# A minibinder against a winged helix-turn-helix domain

Target, a winged helix-turn-helix domain-containing protein from Nitrosomonadales: MDNKNGNAPLAGKGEGKKTRSNFNSFEAQRQRLMDWFRTHGMIDTITARRDLDIMMPAARVHELRHRHGHQIDLVWVQQPTDCGRLHRVGQYVFHPEA

Starting binder, 84 residues: MSELAKRIKAKFSPKGLEKYEKQLEENSKNAPEPDRELVEVQEAILKLIKGEITDEEYLKLAKKYYPEIADDPEALVEPPDDED

Backbone model:
């Protein structure tokens, strides 16, 4: 009787990778950003920081552009606040690949 | 000032630059471990704008975390929103 599949079982590994948070890892931030892009098509930097908990959207977008091949443009828009004053806000625009 | 520094500085209004400095100060005090790399980049961007480091010094630091920056040197620059 031999039912070996060739995989040696490994003892559980107590990995020593410490000091890094997984609840807001860069990978998690990129995933939330892509989900937003696929749903909304664009995101302003205020929304990315406030609602997606991304400290530096530029860094995440840079990773998405150059490590994941996504096409994302930065444009500047003016948006009125509730009091009517204009804010100049950066906006990332996602272009789905065909 | 270098051409790269001029292009980067041009992305900031005076109020935007002031707000960027304030954001950097807060990030320096409070950033969790994964984001400390970004604080270093933000500091380098500010130093580049002020003429305190060269393009080469900035790119060397940015490449430490983002090797792809060589193809897109302005990619990590994100001025804060501001009223104008």

The site combines greasy patches with charged ones. On the target, F26 sits in a helix near E27 and R30, while M55 and M56 lie in a loop. That loop leads into a helix carrying A58, H62, E63, H66 and R67. Another helix supplies T45, I46 and R49, and a strand adds Y92.

The starting binder touches the target's F26 and methionines with helices 2 and 3, follows the H62 helix with a long loop, and lays its acidic tail across T45 and R49. Every structure and outcome here comes from a prediction model, and real binding may differ.

## Helix 2, its adjoining loop and the tail

The first mutant, N27→S + P80→F, is predicted to be strongly beneficial. The binder's N27 rested against the target's M55. The smaller serine hydrogen-bonds to the backbone of target N24 and touches target F26. In the tail, P80 had no lasting contact, whereas phenylalanine lies against the target's T45, I46 and V89, a plausible home for a greasy ring.

The binder also shifts, bringing its K11 and F12 to target R49 and drawing its L38 away from the methionines. Neither change can take sole credit, and both enter the running best.

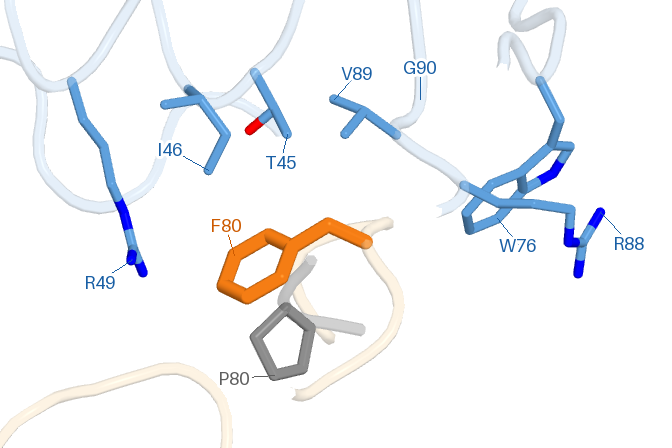
P80→F, with the old side chain in gray, the new one in orange and target residues, including T45, I46, R49 and V89, in blue. These views use one predicted model apiece and draw its polar contacts as dashes; a bond that most other predictions lack is treated as absent in the text.

P32→K comes out ahead in the prediction. Neither residue at this loop position keeps in contact with the target, and a backbone hydrogen bond from binder P34 to target R67 disappears, so the contacts do not explain the gain. Replacing proline may let the loop relax, or a positive charge may suit this acidic binder. K32 is carried forward.

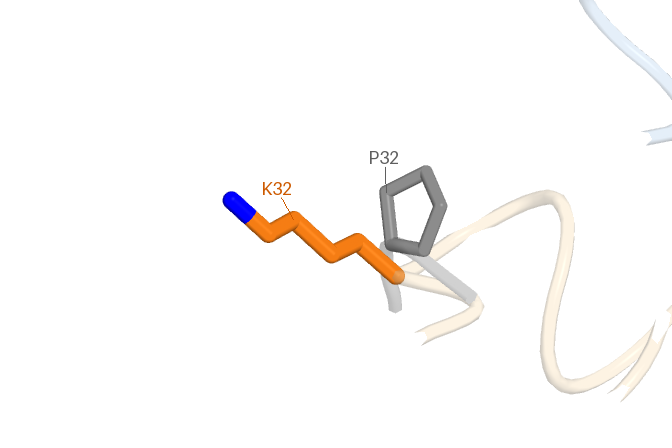
P32→K, with no target residue close enough to be drawn.

## The long loop and tail, from H62 to R49

I69→T brings a large predicted loss. Isoleucine had no stable contact with the target, and threonine now touches the target's H62, so an added contact need not help. One possibility is that the loop needs a bulky, largely nonpolar residue here to hold its shape. The running best keeps I69.

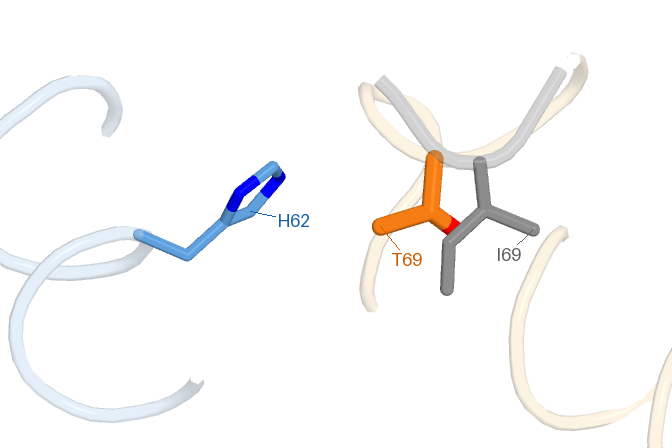
I69→T beside the target's H62.

E40→K + E78→D is expected to be a weaker binder and is dropped. Position 40, in helix 3, stays clear of the target with either charge. The binder's E78 hydrogen-bonded to target T45 and to the backbone of A58. Aspartate, one carbon shorter, keeps the A58 bond and trades the T45 bond for one to Y92, but no longer touches M56. Binder F80 also loses target I46. The cost could come from either change.

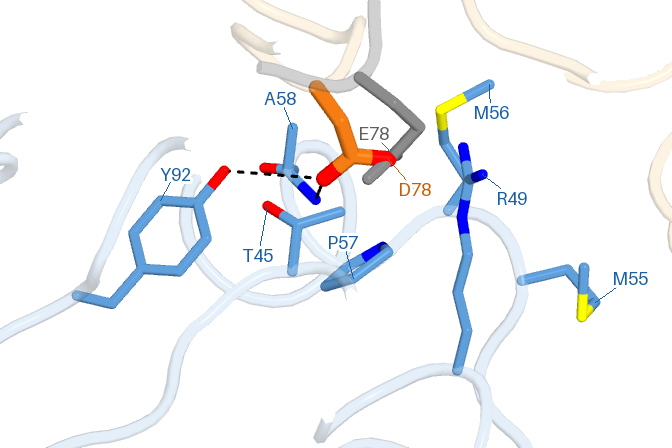
E78→D among the target's T45, M56, P57, A58 and Y92.

On its own, F80→Y is predicted to be deleterious. Phenylalanine lay against the target's T45, I46, R49 and V89. Tyrosine keeps only I46 of these and picks up H87, while binder F12 leaves target M55. The sole chemical difference is a hydroxyl, which suggests that the ring's seat accommodates a polar tip poorly. F80 stays.

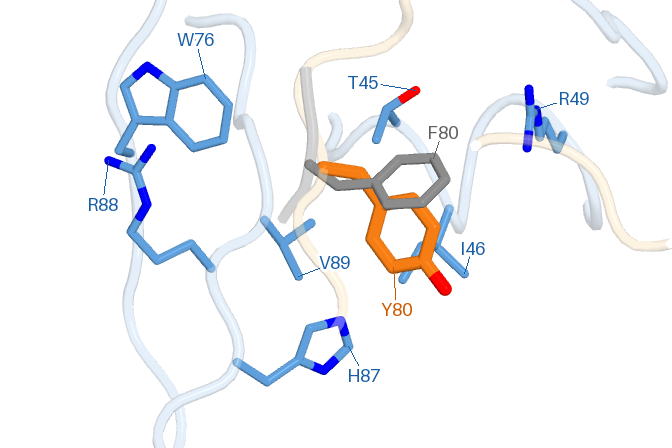
F80→Y near the target's T45, I46, R49, H87 and V89.

## Around F26 and the methionines

D35→E + F80→N falls far behind in the prediction and is discarded. In helix 3, the binder's D35 formed a salt bridge with target R30 and a hydrogen bond to the backbone of target E27. The longer glutamate still bonds to the backbone there, but loses the salt bridge and puts its charge near that of E27. At position 80, small polar asparagine merely grazes target R49, giving up the ring's broad contact. Either change could plausibly hurt.

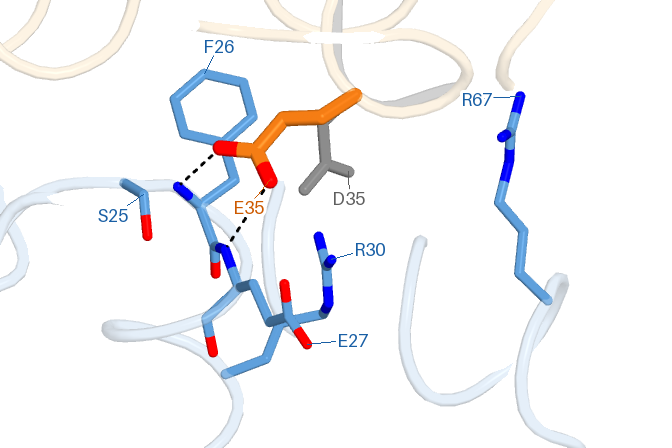
D35→E beside the target's S25, F26, E27 and R30.

The mutant F12→W + P79→I is predicted to destabilize the complex. Tryptophan keeps the contacts that binder F12 made with target M55 and M56, but loses R49. The binder's P79 nestled among target T45, L74, W76 and G90, with a backbone hydrogen bond to G90, and isoleucine retains only T45. Neighboring E78 loses its bond to target A58 as well. Proline's rigidity may help position the tail, though this pair cannot establish that. Neither change is kept.

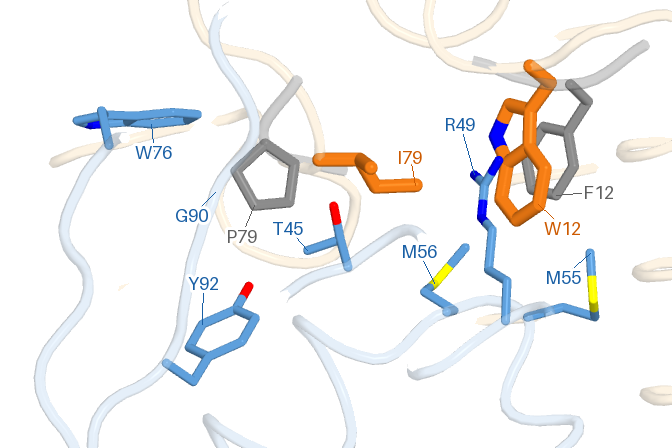
P79→I and F12→W, with target residues including T45, R49, M55, M56, W76 and G90.

V77→I is predicted to be neutral. Both side chains only brush the target's A58, so the extra carbon seems to find little to do, although binder P79 gains contact with target Y92. The running best retains valine.

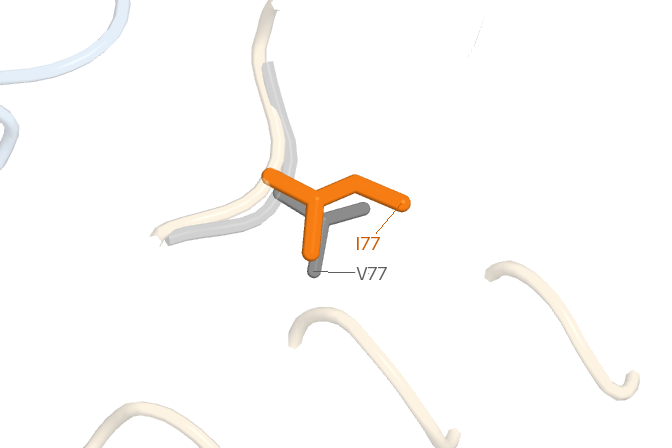
V77→I, with no target residue near enough to appear.

For S27→V + D35→W, the predicted loss is large. Valine has no hydroxyl to continue binder S27's hydrogen bond to target N24, and it only skims the methionines. Tryptophan lies against target F26 and M55, but gives up D35's links to E27 and R30. The binder shifts, and its K11 and F12 leave target R49. Greasy contact appears to be a poor exchange for these polar anchors, and both changes are set aside.

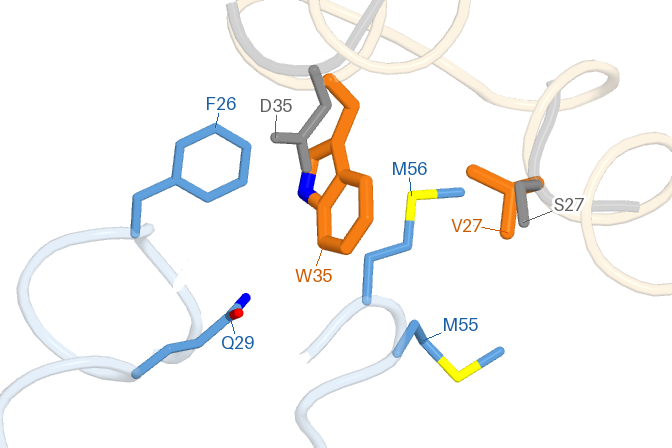
D35→W and S27→V near the target's F26, Q29, M55 and M56, with the old binder laid onto the new pose.

## The tail at A58 and Y92

E78→D + D81→N is predicted to stabilize the complex. Binder D78 hydrogen-bonds to target Y92 and the backbone of A58. That backbone lies at the start of a helix, where exposed NH groups generally welcome a carboxylate. The backbones of binder D78 and P79 now bond to target R49, while binder K11 and F12 lose hold of it. N81 gives up D81's salt bridge and backbone bond with target R88.

E78→D came out behind when paired with E40→K, so its partner change matters, and aspartate alone cannot be credited. The running best takes on D78 and N81, with F80 now lying against target R49 and M55.

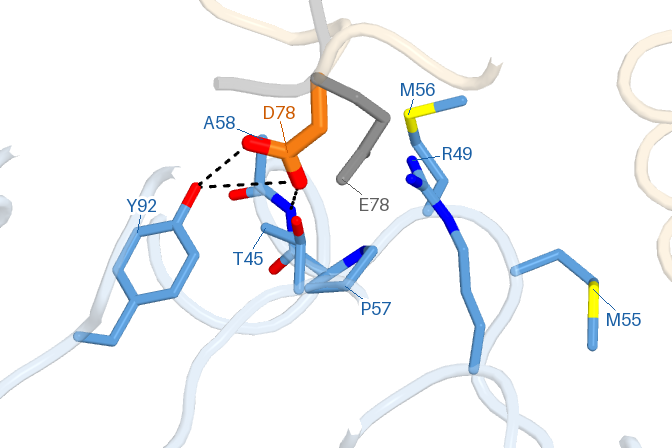
E78→D with the target's T45, R49, A58 and Y92.

## Helix 2 and the loops

Y20→F + E33→A is expected to be a much weaker binder. Without its hydroxyl, the binder's ring at position 20 touches target M55 as well as M56. Position 33 makes no lasting contact as either residue. Farther away, binder V77 leaves M56, and D78 loses its backbone bond to target R49. The local contacts do not account for so large a loss, and both changes are dropped.

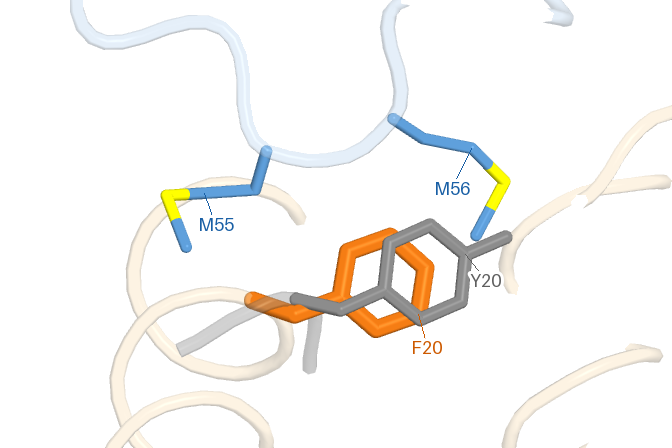
Y20→F next to the target's M55 and M56.

The prediction for I69→Y + A75→G is essentially unchanged. Tyrosine rests against the target's H62, which isoleucine only grazed. Glycine loses A75's backbone hydrogen bond to that histidine, and binder E68 and L76 lose interactions with it too. Gains and losses may cancel. The result is compatible with position 69 needing bulk, but the running best stays as it is.

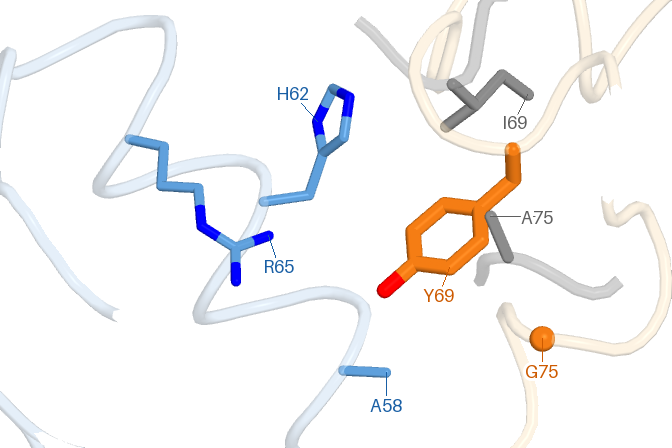
I69→Y and A75→G near the target's A58, H62 and R65.

With S27→D + N30→E, the binder comes out far behind in the prediction. Its S27 was hydrogen-bonded to target Q29 and the backbone of N24. Aspartate keeps only the contact with target F26, perhaps because it cannot donate a hydrogen bond as serine does. Binder E30 newly touches target F23, while binder Q23 loses its bonds to the backbone of target D53 and M55. The added acids seem to unsettle helix 2's polar network, and neither is kept.

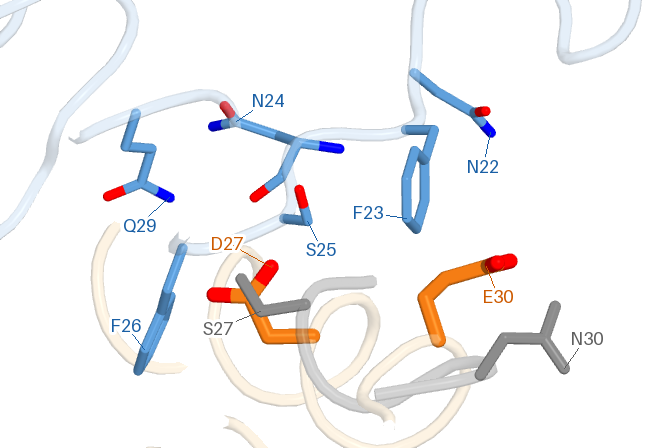
S27→D and N30→E beside the target's F23, N24, F26 and Q29.

## Polar contacts across the interface

E26→L + D78→T yields neither a predicted gain nor a loss. Binder L26 still touches target N24, though the backbone bond to N22 goes. Threonine at 78 loses target Y92 but preserves the hydrogen bonds to R49 and the A58 backbone. This suggests that a small polar residue can serve here without a negative charge. The running best keeps E26 and D78.

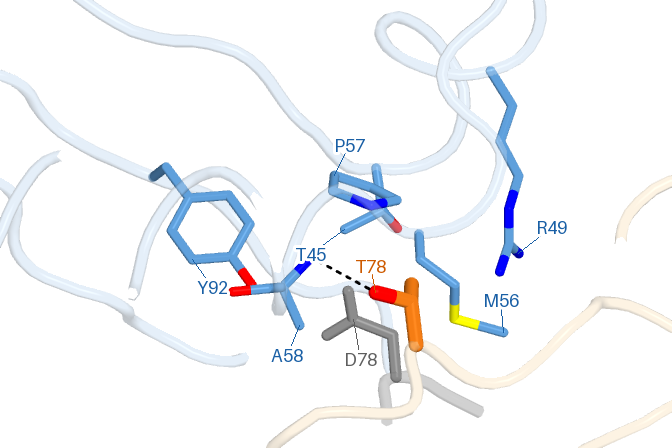
D78→T among the target's T45, R49, P57, A58 and Y92.

D35→G + L76→K is predicted to be severely deleterious, and the model cannot place this binder with confidence. Before the changes, binder D35 held target E27 and R30, and binder L76 leaned on H62. Glycine removes the carboxylate and tends to weaken helices, while lysine puts a charge in place of a greasy contact. These are plausible causes, but there are no reliable new contacts to check them against. The mutant is not retained.

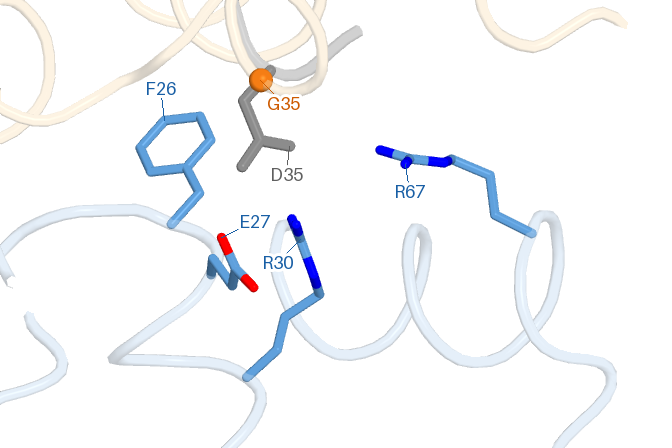
D35→G near the target's F26, E27, R30 and R67, with the mutant laid onto the earlier design's pose.

D78→R + F80→A also produces a large predicted loss. The long, positive arginine touches target W76, abandoning D78's bonds to A58, Y92 and R49. Alanine makes a backbone bond to target T45 but cannot replace the ring's contact with R49 and M55. Binder P79 loses its bond to R49 too. The tail appears to lose its seating, with the blame undivided between the changes, and both are discarded.

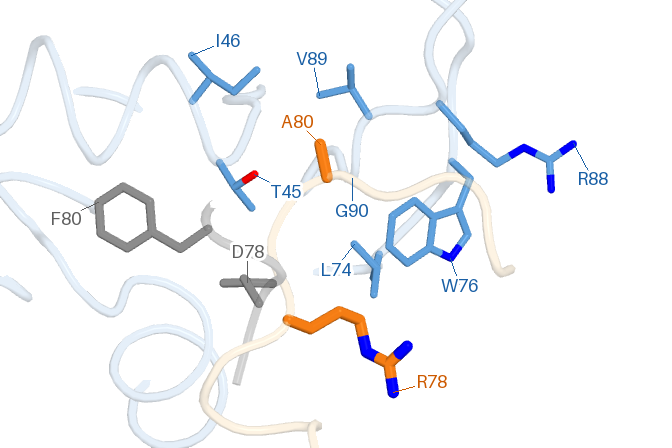
D78→R and F80→A, with target residues including T45, I46, W76 and V89.

## What this target wants

The best design overall carries N27→S + P32→K + E78→D + P80→F + D81→N. It comes out far ahead of the start in the prediction, with a confidently modelled interface.

Its sequence: MSELAKRIKAKFSPKGLEKYEKQLEESSKNAKEPDRELVEVQEAILKLIKGEITDEEYLKLAKKYYPEIADDPEALVDPFNDED

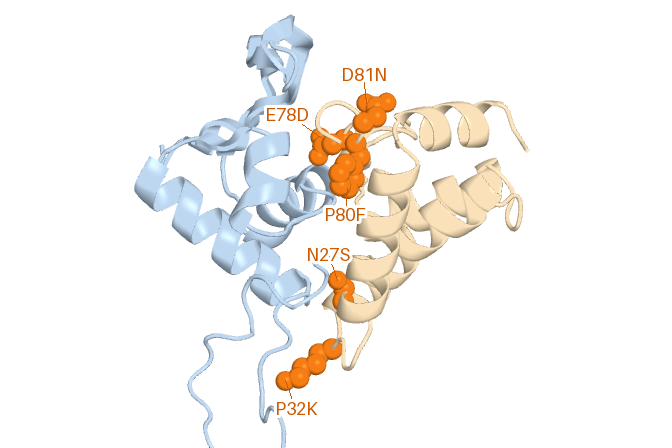
The whole final complex, with the target in pale blue, the binder in pale orange and side chains that differ from the start as orange spheres.

The predictions favor nonpolar cover for the target's exposed greasy residues, with short polar side chains around them. Binder F12, Y20 and V77 cover target M56, while binder L24, L38 and V39 meet target F26. Beside these, serine at binder position 27 bonds to target N24 and Q29, and aspartate at 35 reaches target E27 and R30. Every replacement of S27 or D35 fared much worse, though always alongside another change.

Along the target's H62 helix, the favored design keeps binder Y66, E68 and L76 in contact, with a bulky residue at 69. In the tail, the predictions favor a hydrogen-bonding side chain at 78, aspartate or threonine, facing the target's A58 backbone, followed by proline and then phenylalanine against target R49 and M55. Lysine is preferred to proline at 32, despite making no lasting contact.

The clearest things to avoid, each predicted to hurt on its own, are threonine at binder position 69 and tyrosine at 80. The paired changes also argue against shrinking F80, placing arginine at 78, or giving up the polar bonds at 27 and 35 for more greasy surface.